# Reading a nanobody's grip on an HPt domain, one mutant at a time

The target is an HPt domain-containing protein from Caulobacteraceae, and the sequence shown may be just one domain of it. HPt domains pass phosphate groups along bacterial signaling pathways. The binder is a nanobody. Every structure here, and every rise or fall in binding, is a model's prediction and not a laboratory result.

Target sequence: MTTADPLAPLRAKFLVRVADDLARLRAADTSMKDRHYIVHRLAGAAGVFGYAGVTDLARDLDDLLLDQGEAPPEAFAELIAALEGLG

Starting nanobody: EVQLVESGGGVVQPGGSLRLSCAASGSVSSDNTMAWYRQAPGKQRELVALIDRVDDDLSADSVKGRFTISRVNAKDTVYLQMNSLRPEDTALYYCYMYRLPGRGYYDYWGQGTLVTVSS

Folding the sequences together gives this model.
């Protein structure tokens, strides 16, 4: 049931982009630079659509990547799980 | 405190073009997502286009190929180029900013600029 949602046209496009992002985050050969790009973009955009859990995880991971240039696999796993939950 | 100021609205004939601007002022210091919403008479406000922190944009299918969102990153200024305007594009257009400072977030709305498409 998605009628009358004023965000619906762009929400659908955002979720298509998320599906692509998930595939790239899951792929073993995706560079840390490309992973950081995806995380950085998610931190800004997900909040527009009200996905606060994704926003918080992406912001924290973005900050870690900016500070250290890398992050533990479990941090990416948490974000991936939250993205899978968007549906 | 951030203030969003829209400009560029007006009356235009079908098939015409307008360029809307939205300038952020005040204490704006970081990357943000900016967007345009519109509200036509008797309809719900709808998200039309957004541009994210890395300048990737999304737009509604109803305006695909006709409207282009862009921005000047150094000034947190966003534009909406509207081409091939139709009467159904008549609406009050609102600028929106989503800002992710520290551990919280803020959203800001402009007052709106009116676009009227009629002959």
């Amino acid at each position: 049931m998605t009628t009358a949602d004023p965000l619906a046209p762009l929400r659908a496009k955002f979720l298509v982009r998320v599906a692509d992002d998930l595939a790239r985050l899951r792929a073993a050969d995706t560079s840390m630079k490309d992973r950081h790009y995806i995380v950085h973009r998610l931190a800004g955009a997900a909040g527009v659509f009200g996905y606060a859990g994704v926003t918080d995880l992406a912001r924290d991971l973005d900050d870690l990547l900016l500070d250290q240039g890398e992050a533990p696999p479990e941090a990416f796993a948490e974000l991936i799980a939250a993205l899978e939950g968007l549906g | 405190e951030v203030q969003l100021v829209e400009s560029g609205g007006g009356v235009v004939q079908p098939g015409g073009s307008l360029r809307l601007s939205c300038a952020a002022s005040g204490s704006v210091s970081s990357d943000n997502t900016m967007a345009w919403y519109r509200q036509a008479p008797g309809k719900q406000r709808e998200l039309v286009a957004l541009i994210d922190r890395v300048d990737d944009d999304l737009s509604a299918d109803s305006v695909k190929g006709r409207f282009t969102i862009s921005r000047v990153n150094a000034k947190d200024t966003v534009y909406l180029q509207m081409n091939s305007l139709r009467p159904e594009d008549t609406a009050l257009y609102y600028c929106y900013m989503y800002r992710l400072p520290g551990r919280g977030y803020y959203d800001y709305w402009g007052q709106g600029t009116l676009v009227t498409v009629s002959s």

Residues are numbered straight along each chain, not by an antibody scheme.

In the starting model, the nanobody lies across the target's helices and one end loop. Its CDR2 brings charge: Asp52 pairs with the target's Arg17, Asp56 with Arg41, and Arg53 with Asp62. Nearby, the binder's Leu47, Leu50 and Leu58 cover a greasy patch that includes the target's Leu10, Phe14 and Phe49. CDR3 reaches the other side, where Tyr98 rests on Gly47 and Val48, Leu100 sits among Ala43, Thr55 and Arg59, and Arg103 pairs with Asp60.

Each mutant below is compared with the parent, meaning the best design so far.

## 1. D56E + Y98F

What happens if an acid in CDR2 grows longer while a CDR3 ring loses its hydroxyl? In the parent, Asp56 forms a salt bridge with the target's Arg41 and a hydrogen bond with its Tyr37. Tyr98 lies against Gly47 and Val48.

Computed binding goes up, and this mutant becomes the parent. Glu56 now pairs with both Arg17 and Arg41 and keeps its bond to Tyr37, while Phe98 holds the same two contacts as Tyr98. The longer acid's reach to a second arginine is a likely reason, though the two mutations aren't separated.

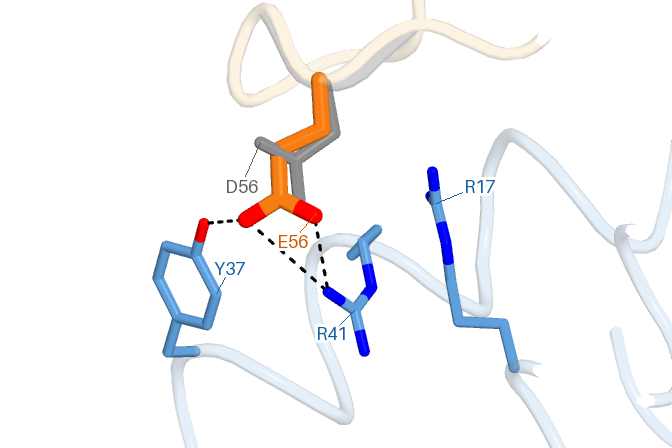
The D56E mutation near the target's Arg17, Tyr37 and Arg41, with the old side chain in gray, the new one in orange and the target's residues in blue. Throughout, dashed lines are the polar contacts of just the one model drawn; a bond that most other predictions lack is treated as absent in the text.

## 2. T33V + F98M

Can two greasy, ringless side chains serve the patch around the target's Val48? Thr33, in CDR1, touches Val48, and Phe98 covers Gly47 and Val48.

Computed binding goes down, so the parent stays. The mutated positions keep their contacts, and Val33 even adds Gly44. The visible losses are next door, where the binder's Leu100 no longer touches Ala43 or Thr55. That looser fit may explain the drop, but the contacts don't say which mutation causes it.

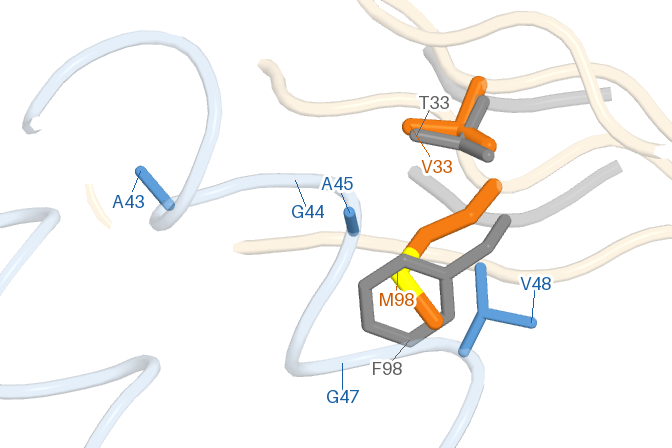
The T33V and F98M mutations near the target's Ala43, Gly44, Ala45, Gly47 and Val48.

## 3. T33S + R103E

Does the charge at position 103 matter? Arg103, in CDR3, pairs with the target's Asp60, although it also sits close to Arg59, which carries the same charge as itself. Thr33 still touches Val48.

Computed binding goes down by a wide margin, and the parent is kept. The model offers no dependable pose for this mutant, so its new contacts can't be read. Glu103 would set a negative charge facing the negative Asp60, a probable source of trouble. What T33S contributes is unknown.

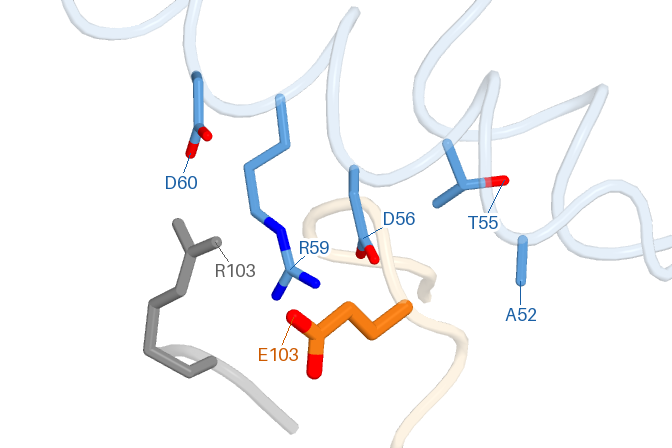
The R103E mutation, laid onto the earlier design's pose, near the target's Ala52, Thr55, Asp56, Arg59 and Asp60.

## 4. D52N + Y96W

Can Asn stand in for Asp, which has nearly the same shape, while a CDR3 ring grows larger? Asp52 forms a salt bridge with the target's Arg17 and lies against Arg41. Tyr96 touches Val48.

It's a steep fall: computed binding goes down far below the parent, which remains in place. No trustworthy pose emerges. Asn52 has no charge to offer Arg17, which probably hurts, but the larger Trp96 could share the blame.

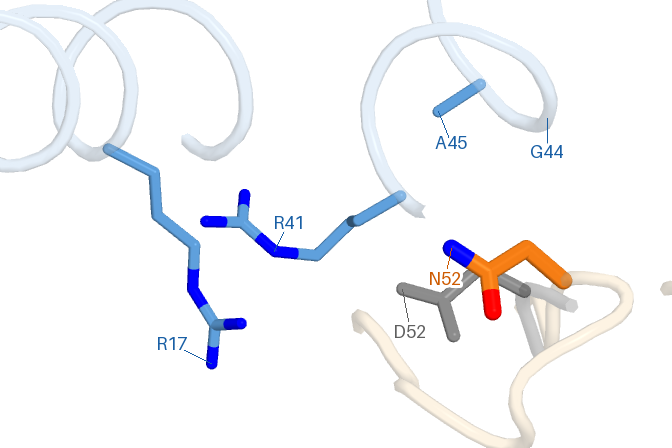
The D52N mutation near the target's Arg17, Arg41, Gly44 and Ala45.

## 5. F98Y + G104R

What if the hydroxyl returns at position 98 and a long, charged side chain appears at 104? Phe98 covers Gly47 and Val48, while Gly104 makes a hydrogen bond to the target's Arg59 through its own backbone.

Computed binding goes down, and the parent carries on. Tyr98 still sits well, adding Gly44 to its contacts. Arg104, however, loses the backbone bond and only grazes Arg59, and the neighboring Tyr105 lets go of the target's Ala52. Bulk at a position that had no side chain may be disturbing the loop.

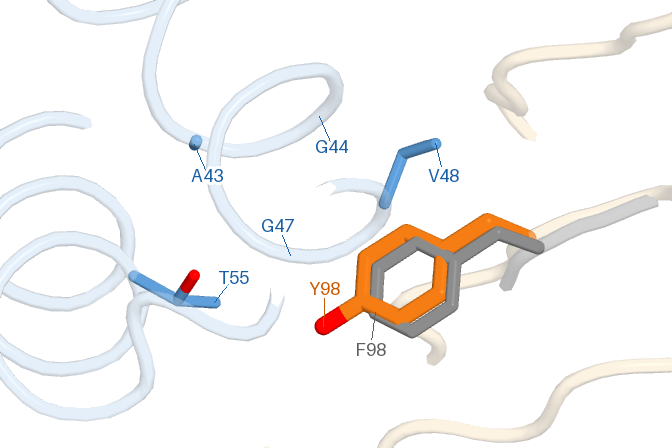
The F98Y mutation near the target's Ala43, Gly44, Gly47, Val48 and Thr55.

## 6. V54Y + Y105F

Is there room for a ring in the middle of CDR2, and can Tyr105 do without its hydroxyl? Val54 nestles against the target's Tyr37 and Arg41. Tyr105 hydrogen-bonds to the backbone of Ala52 and to the target's Asp56, and also touches Thr55.

Computed binding goes down heavily, leaving the parent unchanged. The predicted pose is too uncertain to interpret. Tyr is much larger than Val, so crowding at position 54 is one possible cause, but nothing here separates it from the change at 105.

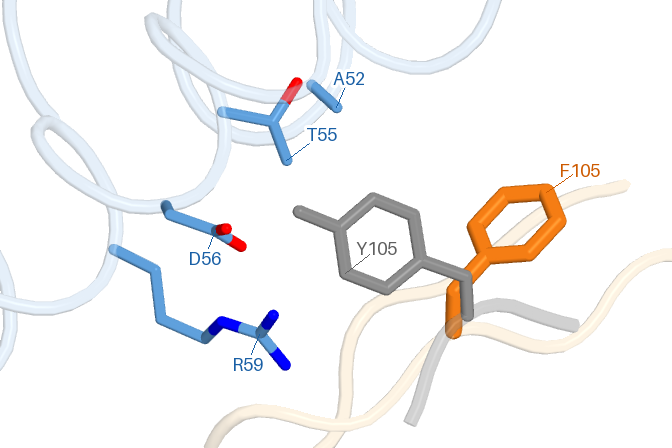
The Y105F mutation, laid onto the earlier design's pose, near the target's Ala52, Thr55, Asp56 and Arg59.

## 7. R53M + L100D

What if a charged residue turns greasy and a greasy one turns charged? Arg53 lies over the target's His40 and Gly44 and pairs with Asp62. Leu100 fits among Ala43, Thr55 and Arg59.

Again there is a large loss: computed binding goes down, and the parent holds its place. The model can't place this mutant with confidence. Asp100 would put a charge where Leu made greasy contact, a plausible reason for the fall, with R53M a possible second one.

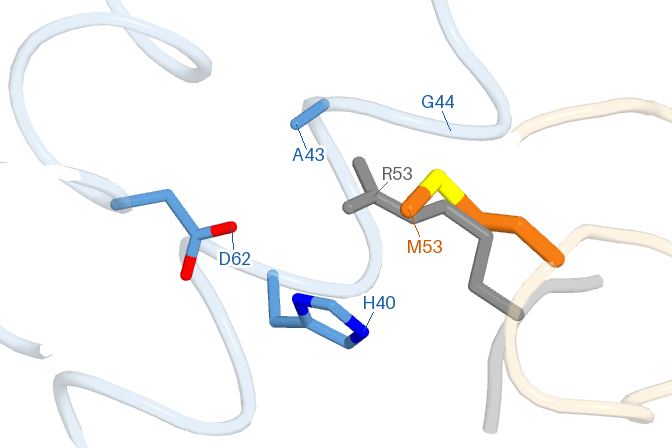
The R53M mutation near the target's His40, Ala43, Gly44 and Asp62.

## 8. N32S + R103K

Does it matter which positive side chain sits at position 103? Arg103 pairs with the target's Asp60 while lying near the like-charged Arg59. Asn32, in CDR1, has no lasting contact with the target.

Computed binding goes up, and this mutant is the new parent. Lys103 keeps the salt bridge with Asp60 and gains a hydrogen bond from its own backbone to Arg59. Keeping the positive charge while easing the crowding of like charges would fit the result. Ser32 still makes no lasting contact, so its share is unclear.

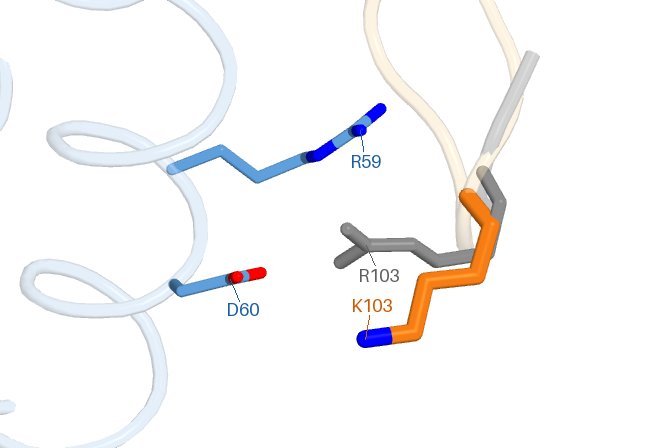
The R103K mutation near the target's Arg59 and Asp60.

## 9. R53K + L58P + G102V + Y105F

How much change can CDR2 and CDR3 absorb together? Arg53 now hydrogen-bonds to His40, both to its backbone and to its side chain, and pairs with Asp62. Leu58 covers the target's Leu10, Phe14 and Arg17. Gly102 makes a backbone hydrogen bond to Arg59, and Tyr105 holds Ala52 and Asp56.

Computed binding goes down drastically, so the parent is retained. No pose is reliable enough to describe. Val102 adds bulk where Gly had none, which may upset the loop, but any of the four mutations could be responsible.

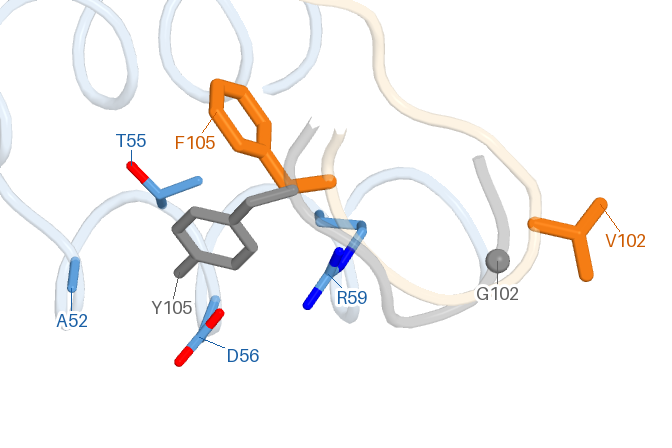
The G102V and Y105F mutations, laid onto the earlier design's pose, near the target's Ala52, Thr55, Asp56 and Arg59.

## 10. R53S + Y96F

Can a small polar residue replace Arg53 while Tyr96 loses its hydroxyl? Arg53 still bonds to His40 and pairs with Asp62, and Tyr96 rests on Val48.

The answer is a big drop. Computed binding goes down, and the parent survives. With no firm pose, the new contacts stay unknown. Ser is much shorter than Arg and uncharged, so it probably can't cover the same ground. The effect of Y96F can't be singled out.

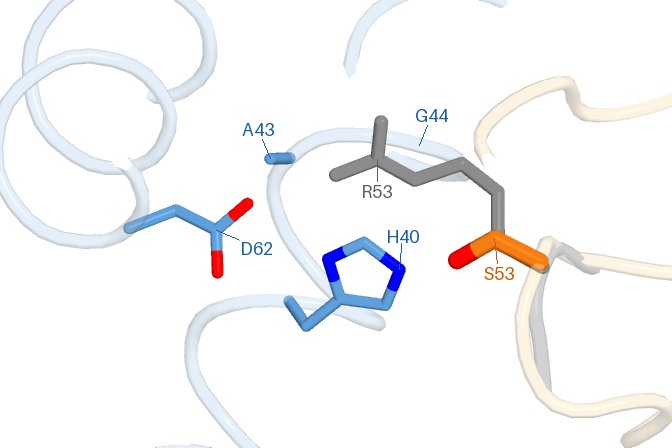
The R53S mutation near the target's His40, Ala43, Gly44 and Asp62.

## 11. E56D + F98Y

Do the original residues at positions 56 and 98 suit the current parent? Glu56 pairs with the target's Arg17 and Arg41 and bonds to Tyr37. Phe98 touches Gly44, Gly47 and Val48.

Computed binding goes down, and the parent stays put. Asp56 keeps Tyr37 and Arg41 but gives up Arg17, while Tyr98 keeps Gly47 and Val48. The shorter acid's lost salt bridge is the likeliest reason. As a pair, Glu56 and Phe98 have now outscored Asp56 and Tyr98 in two backgrounds.

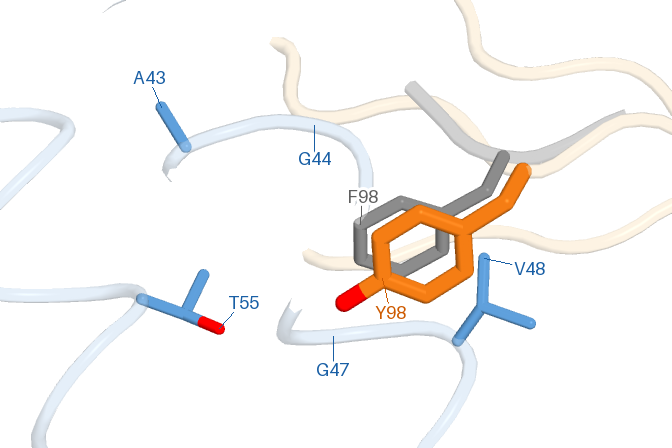
The F98Y mutation near the target's Ala43, Gly44, Gly47, Val48 and Thr55.

## 12. D52W + S59E + G102W + Y105Q

Could larger or more polar side chains widen the interface? Asp52 pairs with the target's Arg17. Ser59 bonds through its backbone to Lys13, and Gly102 does the same to Arg59. Tyr105 holds Ala52 and Asp56.

Computed binding goes down very far, and the parent is untouched. The modelled pose can't be relied on. Trp52 would swap a negative charge facing Arg17 for a bulky neutral ring, a likely handicap, though one among four mutations.

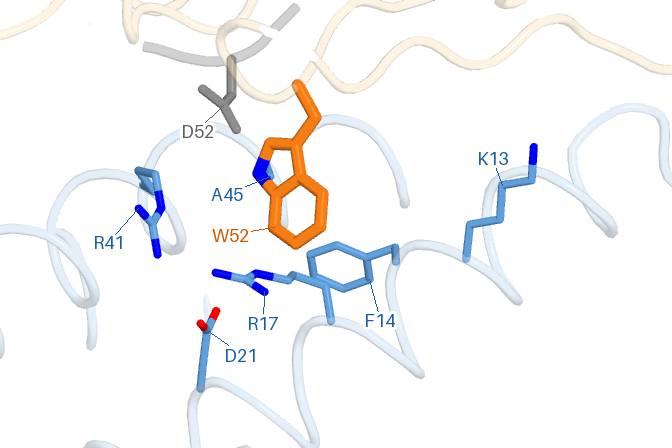
The D52W mutation near the target's Lys13, Phe14, Arg17, Asp21, Arg41 and Ala45.

## 13. R53N + Y96W

Would Asn, polar but short, do the work of Arg53 beside a larger ring at 96? Arg53 bonds to His40 and pairs with Asp62, and Tyr96 touches Val48.

Computed binding goes down by a large amount, so the parent remains. The model settles on no clear pose. Asn lacks both the length and the charge of Arg, which may well matter, but Trp96 is just as much a suspect.

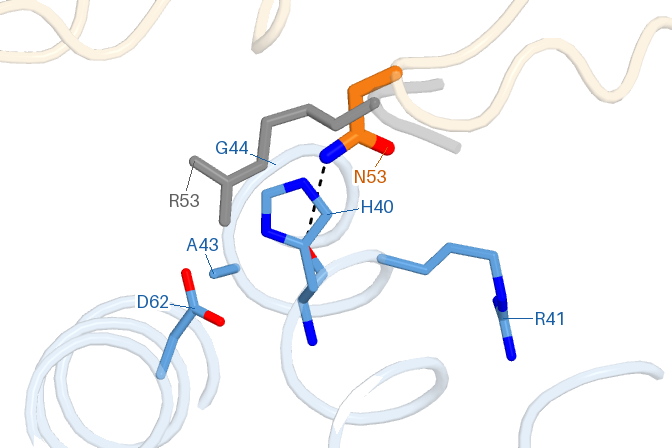
The R53N mutation near the target's His40, Arg41, Ala43, Gly44 and Asp62.

## 14. T33D + P101R + Y105S + D107E

What does an acid do in CDR1, with three CDR3 positions changing too? Thr33 touches the target's Gly44 and Val48. Tyr105 holds Ala52, Thr55 and Asp56, while Pro101 and Asp107 have no lasting contact.

Computed binding goes up, and this mutant takes over as the parent. Asp33 keeps both contacts and gains a hydrogen bond to the backbone of Ala45, a plausible source of the improvement. Ser105 gives up nearly all that Tyr105 held, and Arg53 loses its salt bridge with Asp62, so the gain comes despite real losses. Arg101 and Glu107 still touch nothing lasting, and no mutation can be credited alone.

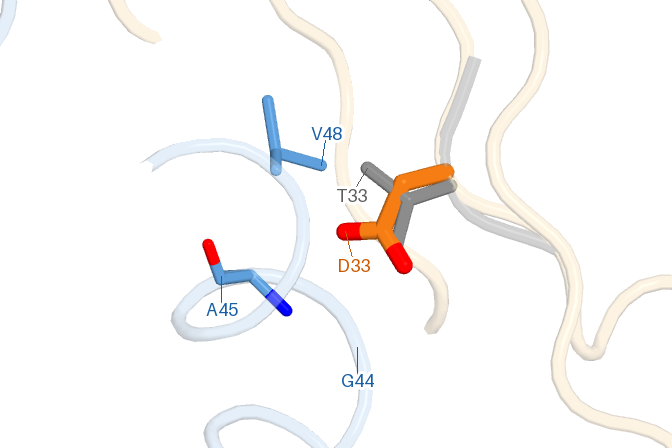
The T33D mutation near the target's Gly44, Ala45 and Val48.

## 15. D52N + G104T

Does the new parent still need the charge at position 52, and can position 104 carry a modest side chain? Asp52 pairs with the target's Arg17 and lies on Arg41. Gly104 bonds to Arg59 through its backbone.

Computed binding goes down severely, and the parent stands. Its pose can't be trusted. Losing the negative charge that faces Arg17 is again a likely cause, with the added bulk of Thr104 another candidate.

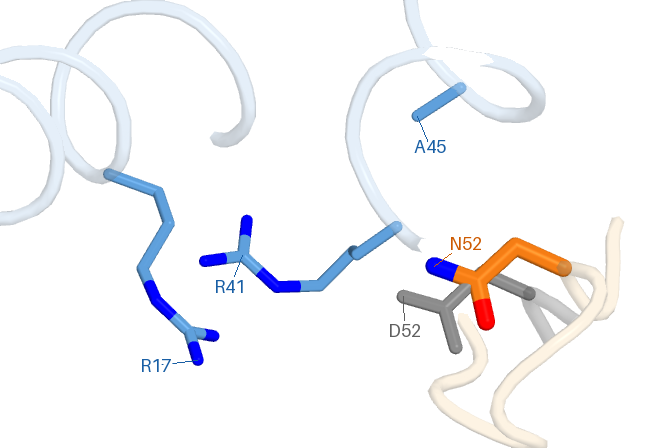
The D52N mutation near the target's Arg17, Arg41 and Ala45.

## 16. D31L + L50K + E56D + F98H

What if greasy and charged side chains trade places around the center of the site? Asp31 only skims the target's His40. Leu50 covers Val48 and Phe49, Glu56 pairs with Arg17 and Arg41, and Phe98 rests on Gly44, Gly47 and Val48.

Computed binding goes down massively, and the parent is kept. The mutant has no believable pose. Lys50 would push a charge against greasy Val48 and Phe49, which probably costs the most, but the four mutations can't be told apart.

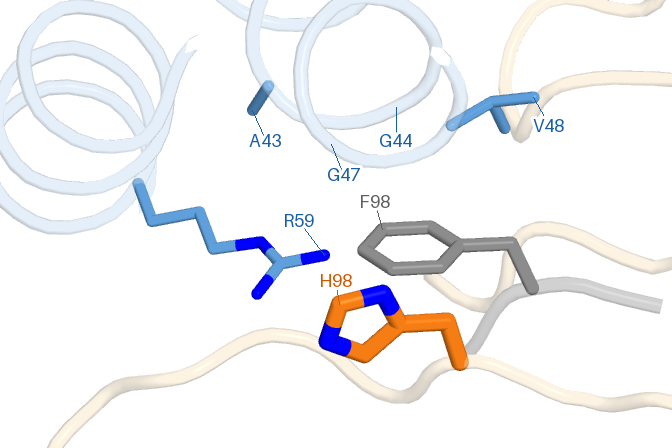
The F98H mutation near the target's Ala43, Gly44, Gly47, Val48 and Arg59.

## The best design

The best design overall is the mutant from trial 14, and its computed binding is far above the starting nanobody's.

Final nanobody: EVQLVESGGGVVQPGGSLRLSCAASGSVSSDSDMAWYRQAPGKQRELVALIDRVDEDLSADSVKGRFTISRVNAKDTVYLQMNSLRPEDTALYYCYMFRLRGKGSYEYWGQGTLVTVSS

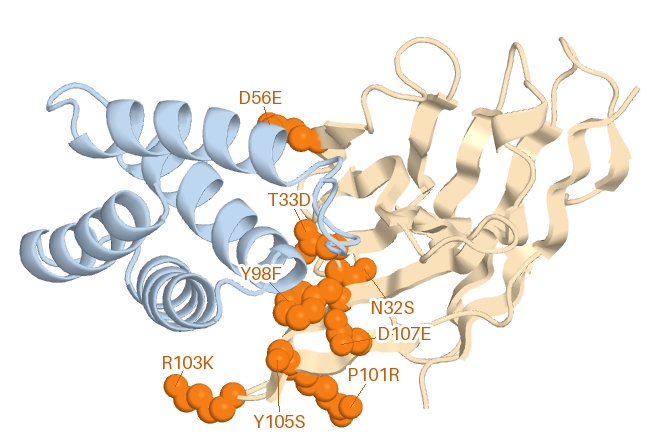
The whole final complex, with the target in pale blue, the binder in pale orange and the side chains that differ from the start as orange spheres.

## What this target wants from a binder

The predictions favor negative charge in CDR2 facing the target's Arg17 and Arg41. Asp52 is in place in every successful design, and all three mutants that replace it fall far, though always with partner mutations. At 56, Glu looks better than Asp, most likely because it reaches both arginines.

Arg53 is best left alone, since Met, Lys, Ser and Asn all appear in mutants that drop sharply. Its contact with His40 persists in the final design, while its salt bridge with Asp62 does not. Position 103 wants a positive charge near Asp60, with Lys favored over Arg and Glu a poor prospect.

Around Gly44, Gly47 and Val48, Phe98 is the preferred ring. Tyr, Met and His all come in weaker mutants. Tyr96 is safest unchanged. Leu50, Leu58 and Leu100 supply greasy contact, and the mutants that put Lys, Pro or Asp there fare badly. At 33, Asp belongs to the best design, while Val and Ser belong to weaker ones.

Avoid adding side chains at Gly102 and Gly104, or bulk at Val54, though none of these was tested alone. Position 105 is more forgiving than its contacts suggest: Phe and Gln appear in failing mutants, yet Ser sits in the best design.